Engineer: The target is the bacterial magnesium and cobalt efflux protein CorC: MSSSSGEIEDEYDEEEDIDFRQLSRHTWTVRALASIEDFNDAFDTHFSDEEVDTIGGLVMQAFGHLPARGESIDIDGYQFKVAMADSRRIIQVHVKLPDDAPQPKLEE

The starting nanobody binder, numbered sequentially along its chain, is: QVQLVESGGGLVQPGGSLRLSCAASGSSSRLYGYGWYRQAPGEQRESVASMDYYGVTNYADSVKGRFTISRDNAKNTVALQMNSLKPEDTAVYYCHAKEIHGNSMDDYWGQGTQVTVSS

Predicted complex (target, then binder):
């Protein structure tokens, strides 16, 4: 019984596990554990990963402390807003791109 | 793991001064916050002074103008200069530090050093 081959891409749902997801025309959901290197590759940016390795780390470094949900900060024209956090960590941010930013390379 | 060791506590008369020091070791990266807390017998631990990554300081109202937190990155230490000490400042003083690991901000505490202000 091998006549049916499933189409996997149709309901390939990794939305909870993916690092970057477009939320609106200029805003993206970004997991805080996403690496700065992967973000730079996807968004054509040059954020430093010399002291911290993750987007959550970058945001904490920019604030100088652990921010609460709803706080935002601008880093090189990109607005990072804390979307999910707890008492010890950032879980997810929303990133608003500058109007002239290149289109991210995420969708296949 | 970060280890914090306090020193400089002791007995001093009212109006005197003490300088507490906290040595940090075991960090693989720059620490993102330092603080001093204190706890008197039967009371909750309270924040006394703090300094974030950029050097922005905050002080409890009860110590403003008398205490100064400072950092020496060459020695990997943080200090609390305590002037014009009062009997109300009597407590165990704890060093506190924060470090970024991944997407988390981890807290570390020292063992504490006793400060006693008594005539």
């Amino acid at each position: 019984m091998s006549s049916s081959s499933g189409e996997i891409e149709d309901e390939y749902d990794e939305e909870e596990d993916i690092d970057f997801r477009q939320l609106s025309r200029h805003t993206w959901t970004v997991r805080a554990l996403a690496s700065i290197e992967d973000f730079n590759d996807a968004f054509d940016t040059h954020f430093s990963d010399e002291e911290v390795d993750t987007i959550g780390g970058l945001v904490m470094q920019a604030f100088g402390h652990l921010p609460a949900r709803g706080e935002s900060i601008d880093i090189d024209g990109y607005q990072f807003k804390v979307a999910m956090a707890d008492s010890r960590r950032i879980i997810q941010v929303h990133v608003k791109l500058p109007d002239d930013a290149p289109q991210p390379k995420l969708e296949e | 793991q970060v280890q914090l060791v306090e020193s400089g506590g002791g007995l001093v008369q009212p109006g005197g001064s003490l300088r507490l020091s906290c040595a940090a070791s075991g960090s693989s990266s720059r620490l993102y916050g330092y603080g001093w807390y204190r706890q008197a017998p039967g009371e909750q631990r309270e924040s006394v002074a703090s300094m974030d990554y950029y050097g922005v300081t905050n002080y409890a109202d009860s110590v403003k103008g008398r205490f100064t937190i400072s950092r020496d990155n060459a020695k990997n230490t943080v200090a609390l200069q305590m002037n014009s000490l009062k009997p109300e400042d009597t407590a165990v003083y704890y060093c506190h530090a924060k470090e970024i690991h991944g997407n988390s901000m981890d807290d570390y505490w020292g063992q504490g050093t006793q400060v006693t202000v008594s005539s």

Analyst: All structures and outcomes here are computed, and none has been measured experimentally.

Engineer: The first swap puts asparagine in place of the binder's Asp52, in CDR2, which only grazes target Gly64. Does predicted binding improve?

Analyst: No, it declines, so the start remains the baseline. Asn52 makes no lasting contact, and binder Tyr32 loses its hydrogen bonds to target Glu51 and Gln61. The aspartate may help position its neighbours.

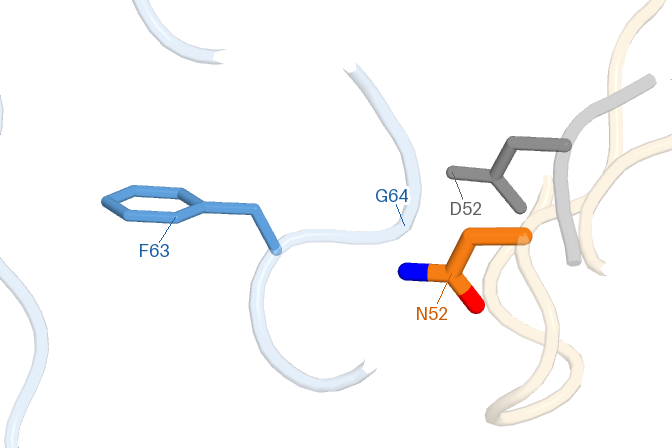
Asparagine in place of Asp52 near Phe63 and Gly64, with the old side chain gray, the new orange and target residues blue. Throughout, dashed lines are the polar contacts of just the one model drawn; the text follows the consensus of the predictions, so the two can differ.

Engineer: Next is tryptophan in place of Tyr54, in CDR2. The tyrosine hydrogen-bonds to the backbone of target Gln61 and Ala62, and lies against both and Gly64. Does this retain, exceed or fall short of the baseline?

Analyst: It falls short in the prediction. Trp54 keeps the hydrogen bonds but packs only against Ala62, so the larger ring may fit less well in this setting.

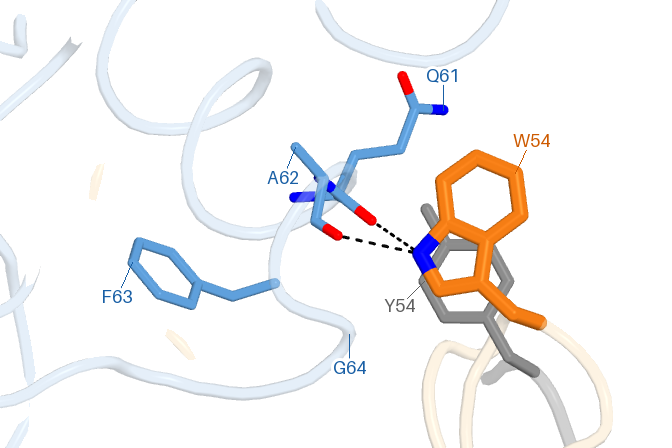
Tryptophan in place of Tyr54, with target Gln61 through Gly64.

Engineer: Take leucine in place of Tyr32, in CDR1, which hydrogen-bonds to target Glu51 and Gln61 and rests on the latter. Is that a poorer binder?

Analyst: No, it is predicted to be better, and becomes the baseline. Leu32 settles against the target loop at Gly64 and His65, while binder Asp107 gains a salt bridge to target Arg88. Compact nonpolar packing seems worth more here than the tyrosine's hydrogen bonds.

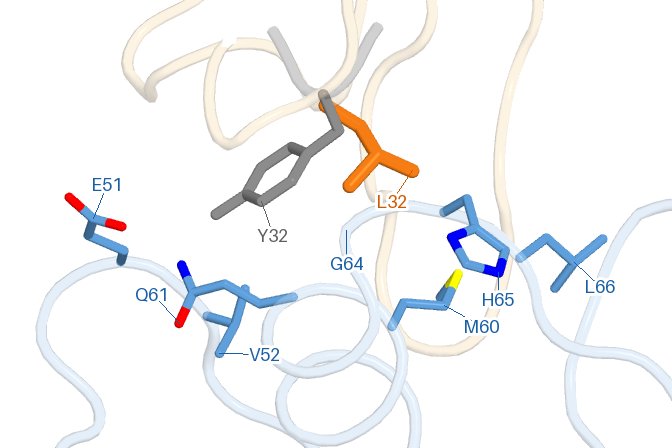
Leucine in place of Tyr32, with target Glu51, Gln61, Gly64 and His65.

Engineer: With proline in place of Asp107, the CDR3 residue bridging to target Arg88, is affinity likely to rise or fall?

Analyst: It is predicted to fall. Pro107 has no stable contact, and binder Tyr53 and Tyr54 come off target Gly64. Losing the charge pair probably matters, though proline may also distort the loop.

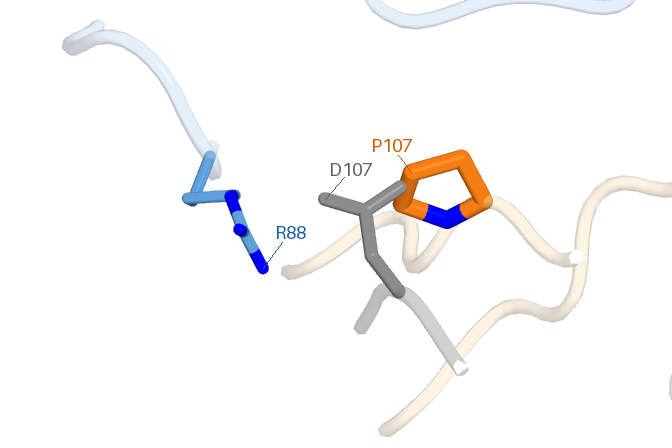
Proline in place of Asp107, with target Arg88.

Engineer: Tyr53, in CDR2, hydrogen-bonds to target Glu51 and Gln61 and packs against Gln61 and Gly64. Is leucine in its place expected to enhance or reduce affinity?

Analyst: It is expected to enhance it, and is carried forward. Leu53 keeps the packing and trades those bonds for a backbone-to-backbone one with Gly64. A smaller side chain plausibly lets the two main chains approach.

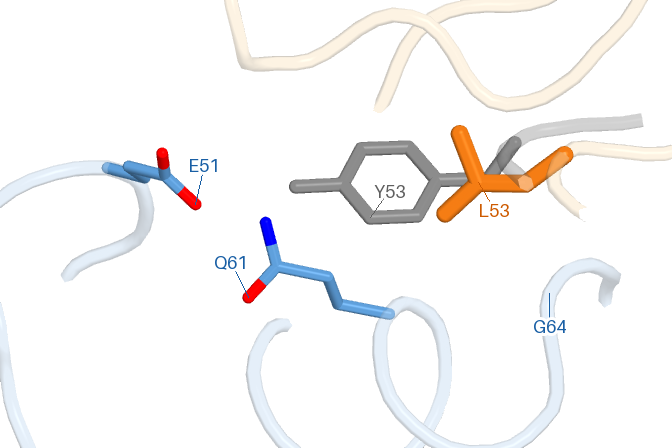
Leucine in place of Tyr53, with target Glu51, Gln61 and Gly64.

Engineer: Asp52 now brushes target Phe63, Gly64 and His65. Does asparagine in its place improve on this baseline?

Analyst: No, predicted binding declines. Asn52 just brushes Gly64, and binder Met105 loses a backbone hydrogen bond to target Arg88. Such faint local contacts leave the cause unclear.

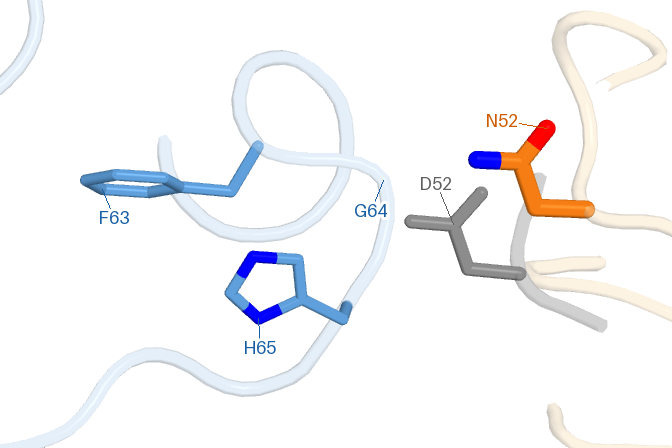
Asparagine in place of Asp52, with target Phe63, Gly64 and His65.

Engineer: How does alanine in place of Ser104 compare? That CDR3 serine only skims target Met60, Arg88 and Arg89.

Analyst: It retains the modelled binding, and the baseline stays. Ala104 packs against Arg89, and the hydroxyl appears dispensable.

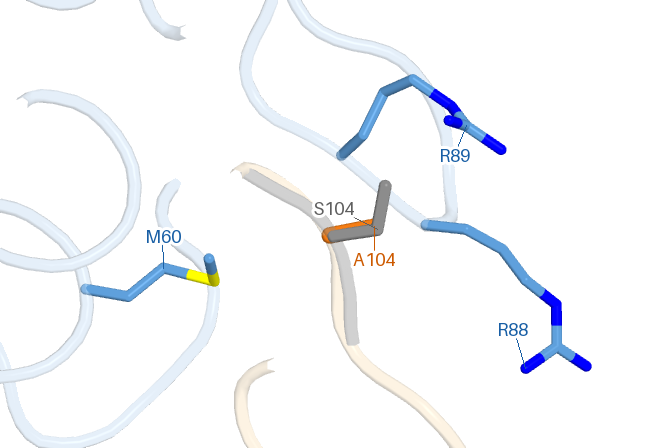
Alanine in place of Ser104, with target Met60, Arg88 and Arg89.

Engineer: This step combines phenylalanine in place of Leu53 with prolines in place of Asn103 and Met105, both in CDR3. Leu53 contacts target Gln61 and Gly64. Asn103 touches target Ala32 and Leu33 and hydrogen-bonds to the Ile90 backbone, while Met105 touches target Leu66 and bonds through its backbone to Arg88. Is this a poorer binder?

Analyst: Yes, far poorer by prediction, with no reliable bound arrangement. Proline lacks a backbone NH, so it could disrupt pairing along the target strand, but no single swap can be blamed.

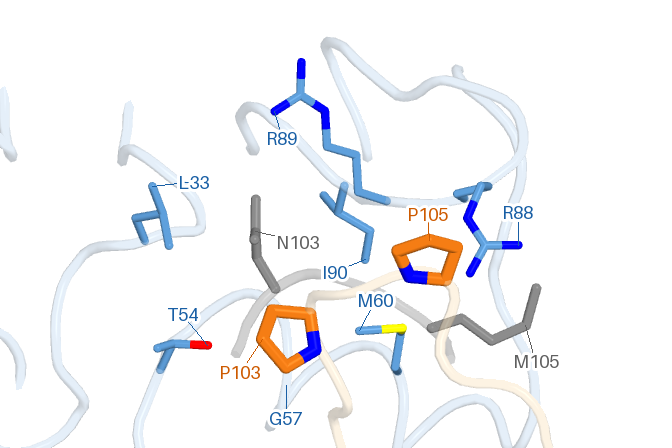
Prolines in place of Asn103 and Met105, laid onto the earlier design's pose near target Arg88, Arg89 and Ile90.

Engineer: Gly102, in CDR3, hydrogen-bonds through its backbone to target Thr54. Would tyrosine in its place gain or lose affinity?

Analyst: Likely neither, so glycine stays. Tyr102 keeps that bond, packs against Thr54 and adds a backbone bond to target Gly57. There seems to be room for a ring, without a net reward.

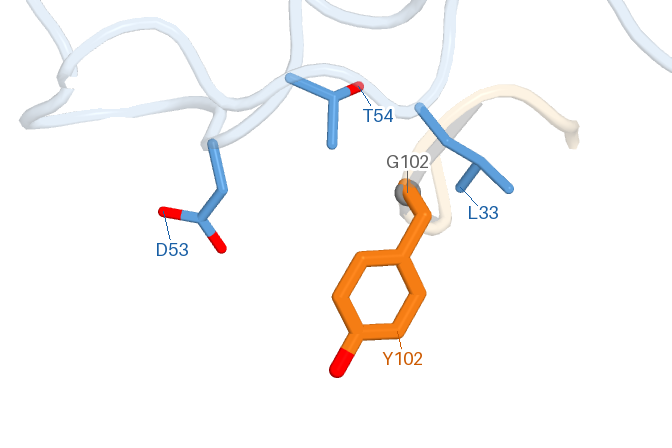
Tyrosine in place of Gly102, with target Leu33, Asp53 and Thr54.

Engineer: Tyr54 now bonds to the target's Gln61 backbone and lies against Phe63 and Gly64. Is tryptophan in its place enhancing or reducing here?

Analyst: It is expected to be neither, and isn't adopted. Trp54 bonds to the Gln61 and Ala62 backbone and packs against Gly64. Its earlier penalty apparently depended on the surrounding binder residues.

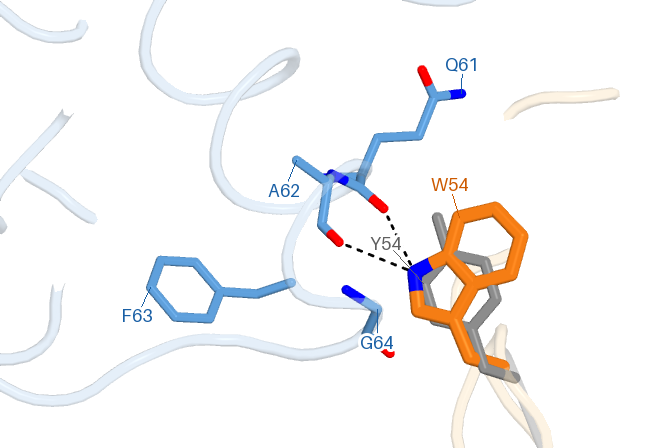
Tryptophan in place of Tyr54, beside target Gln61, Ala62, Phe63 and Gly64.

Engineer: Does tryptophan in place of Asn103, which touches target Ala32 and Leu33 and bonds to Ile90, improve binding?

Analyst: No, predicted binding is on a par, and asparagine stays. Trp103 loses the hydrogen bonds but spreads across target Ala32, Leu33, Thr54 and Arg89 through Ile91. Broader packing may offset the loss.

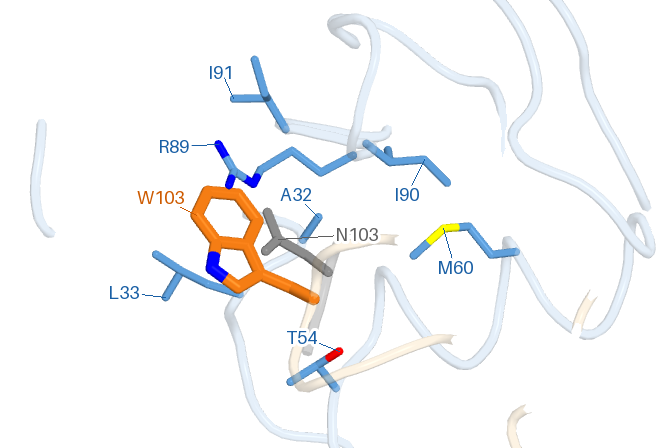
Tryptophan in place of Asn103, with target Ala32, Leu33, Thr54 and Arg89 through Ile91.

Engineer: Consider leucine in place of Met105, which rests on target Leu66 and pairs with Arg88. Where does it stand against the baseline?

Analyst: It exceeds it in the prediction and becomes the new baseline. Leu105 preserves those contacts and adds target Met60, while binder Ser29 gains a backbone bond to target Gln61. The branched side chain probably fills this hydrophobic patch more snugly.

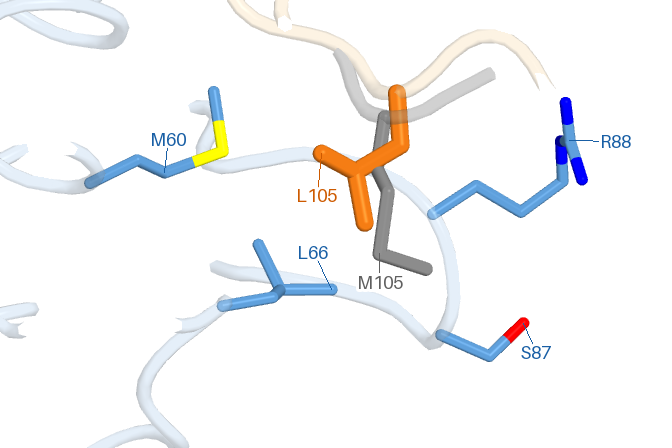
Leucine in place of Met105, with target Met60, Leu66 and Arg88.

Engineer: Arg30, in CDR1, makes only glancing contact with target Glu51 and Val52. Does glycine in its place make a poorer binder?

Analyst: Yes, a far poorer one is predicted. Gly30 touches just as lightly, but binder Asp52 loses its hold on target Gly64 and His65, and Ser29 its bond to Gln61. Glycine may loosen CDR1, and it removes a positive charge near acidic Glu51.

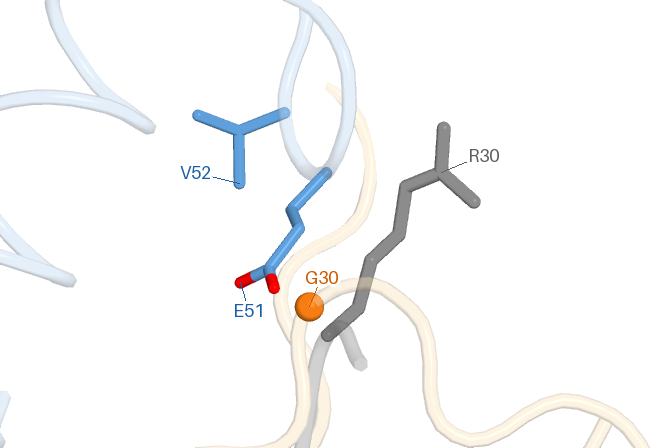
Glycine in place of Arg30, with target Glu51 and Val52.

Engineer: Is affinity likely to change with histidine in place of Tyr54, which still contacts target Gln61, Phe63 and Gly64?

Analyst: It probably holds, and the baseline is unchanged. His54 bonds to the Gln61 and Ala62 backbone and packs against Gly64, so a smaller polar ring seems sufficient.

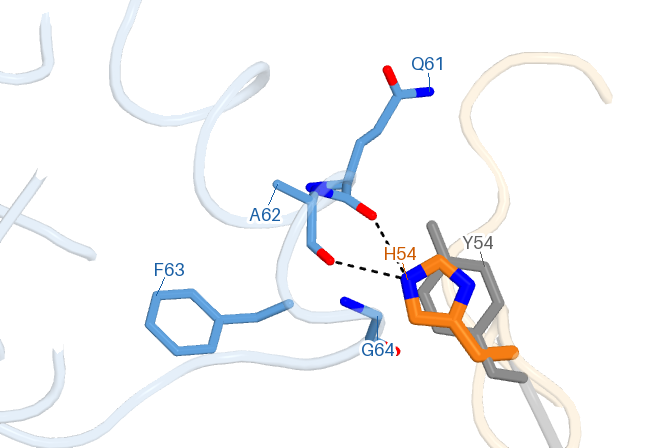
Histidine in place of Tyr54, with target Gln61 through Gly64.

Engineer: Asp52 in this baseline packs against target Gly64 and hydrogen-bonds to His65. What is expected of asparagine in its place?

Analyst: Reduced affinity is expected. Asn52 keeps the packing but loses the His65 bond, and binder Leu53 loses its backbone bond to Gly64. With declines in three settings, the carboxylate probably helps organize CDR2.

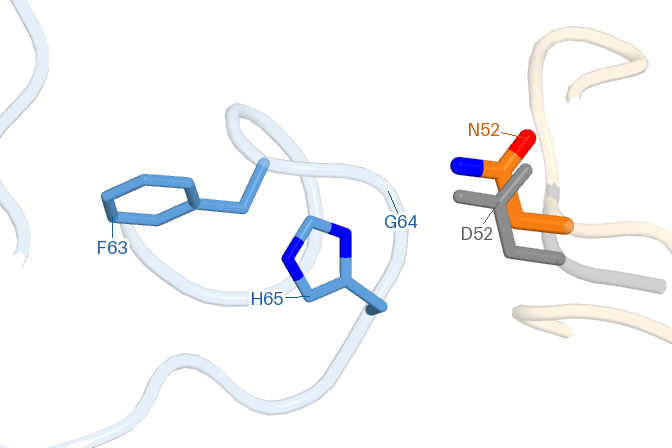
Asparagine in place of Asp52, beside target Phe63, Gly64 and His65.

Engineer: Does binding improve with leucine in place of Tyr54, given the tyrosine's bond to target Gln61 and packing against Phe63 and Gly64?

Analyst: No, predicted binding declines. Leu54 keeps the packing, but its side chain cannot hydrogen-bond. The exposed backbone at the end of this target helix seems to want a donor, which tyrosine, tryptophan and histidine all offer.

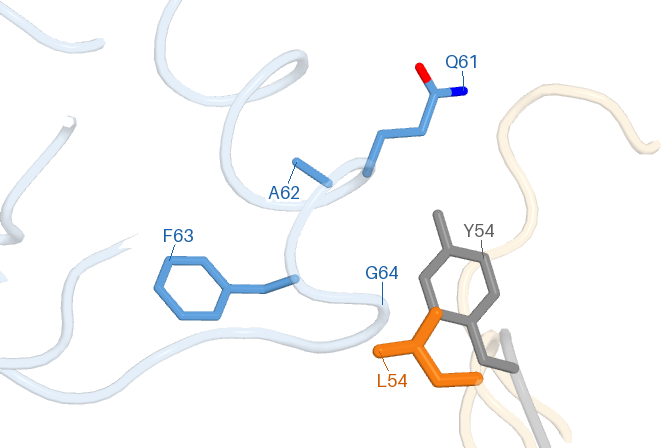
Leucine in place of Tyr54, with target Gln61 through Gly64.

Engineer: Now take methionine in place of Tyr34, histidine in place of Tyr54 and alanine in place of Ser104. Tyr34, in CDR1, has no persistent target contact, Tyr54 sits at target Gln61, Phe63 and Gly64, and Ser104 skims target Met60, Arg88 and Arg89. How does the combination compare?

Analyst: It exceeds the baseline's predicted binding, and all three are kept. His54 bonds to the Gln61 and Ala62 backbone, Ala104 packs against Arg89, and binder Arg30 gains a salt bridge to target Glu51. Met34 makes no steady contact. The other two swaps were neutral singly, so an indirect effect of Met34 is possible, but it is never seen alone.

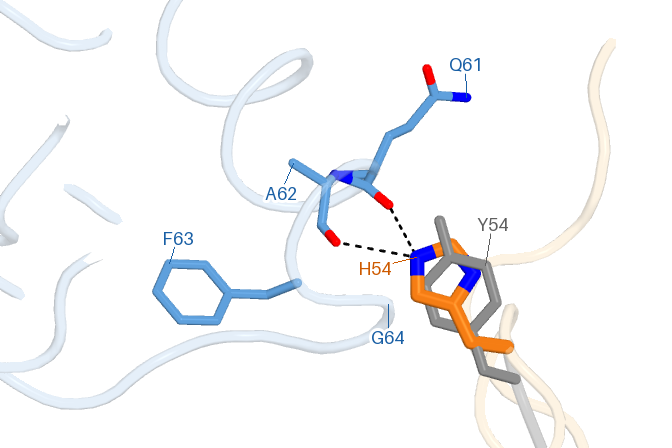
Histidine in place of Tyr54, beside target Gln61, Ala62, Phe63 and Gly64.

Engineer: Consider tyrosine in place of Leu32, leucine in place of His54 and threonine in place of Asn103. Leu32 packs against target Met60, Gly64 and His65, His54 bonds to target Gln61 and Ala62, and Asn103 to target Ile90. Is this a poorer binder?

Analyst: Yes, far poorer in the prediction, which yields no trustworthy pose. Tyr32 and Leu54 each fared worse than their alternatives earlier, but the three effects can't be separated.

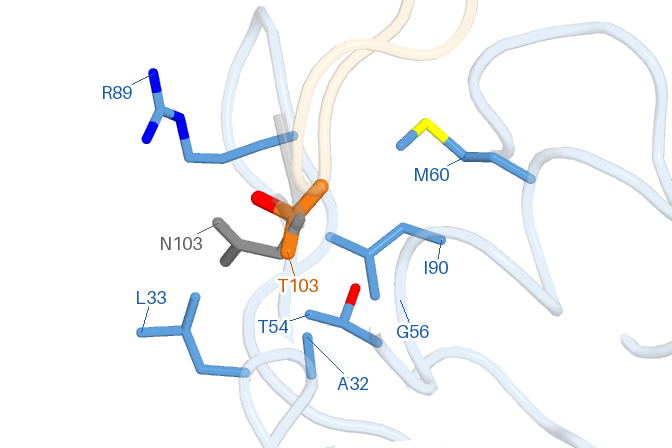
Threonine in place of Asn103, with target Ala32, Leu33, Arg89 and Ile90.

Engineer: Which design is best overall?

Analyst: The one carrying Leu32, Met34, Leu53, His54, Ala104 and Leu105, predicted to bind far better than the start, with a confidently modelled interface: QVQLVESGGGLVQPGGSLRLSCAASGSSSRLLGMGWYRQAPGEQRESVASMDLHGVTNYADSVKGRFTISRDNAKNTVALQMNSLKPEDTAVYYCHAKEIHGNALDDYWGQGTQVTVSS

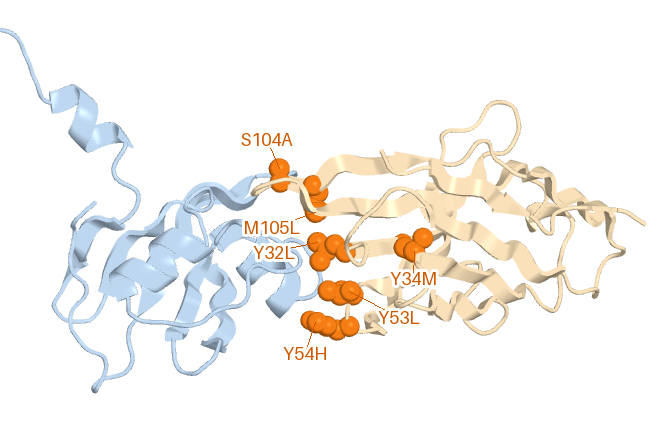
The final complex, with the target pale blue, the binder pale orange and side chains that differ from the start as orange spheres.

Engineer: So what does this target want from a binder?

Analyst: The predictions favor leucines at binder positions 32, 53 and 105, covering the target's helix end and loop from Met60 to Leu66, with Ile100 also against Met60. They favor a hydrogen-bonding ring at binder position 54 for the target's Gln61 and Ala62 backbone, Asp52 facing target His65, and Arg30 near target Glu51. In CDR3, they favor keeping Asp107 and the backbone bonds to target Thr54, Arg88 and Ile90, although broad packing can substitute at position 103. Binder positions 102 and 104 tolerate the alternatives tried.

They disfavor asparagine at 52, glycine at 30, leucine at 54, proline at 107 and, less certainly, prolines at 103 and 105. Extra contacts alone don't ensure better predicted binding, and residues that scarcely touch the target can still matter greatly.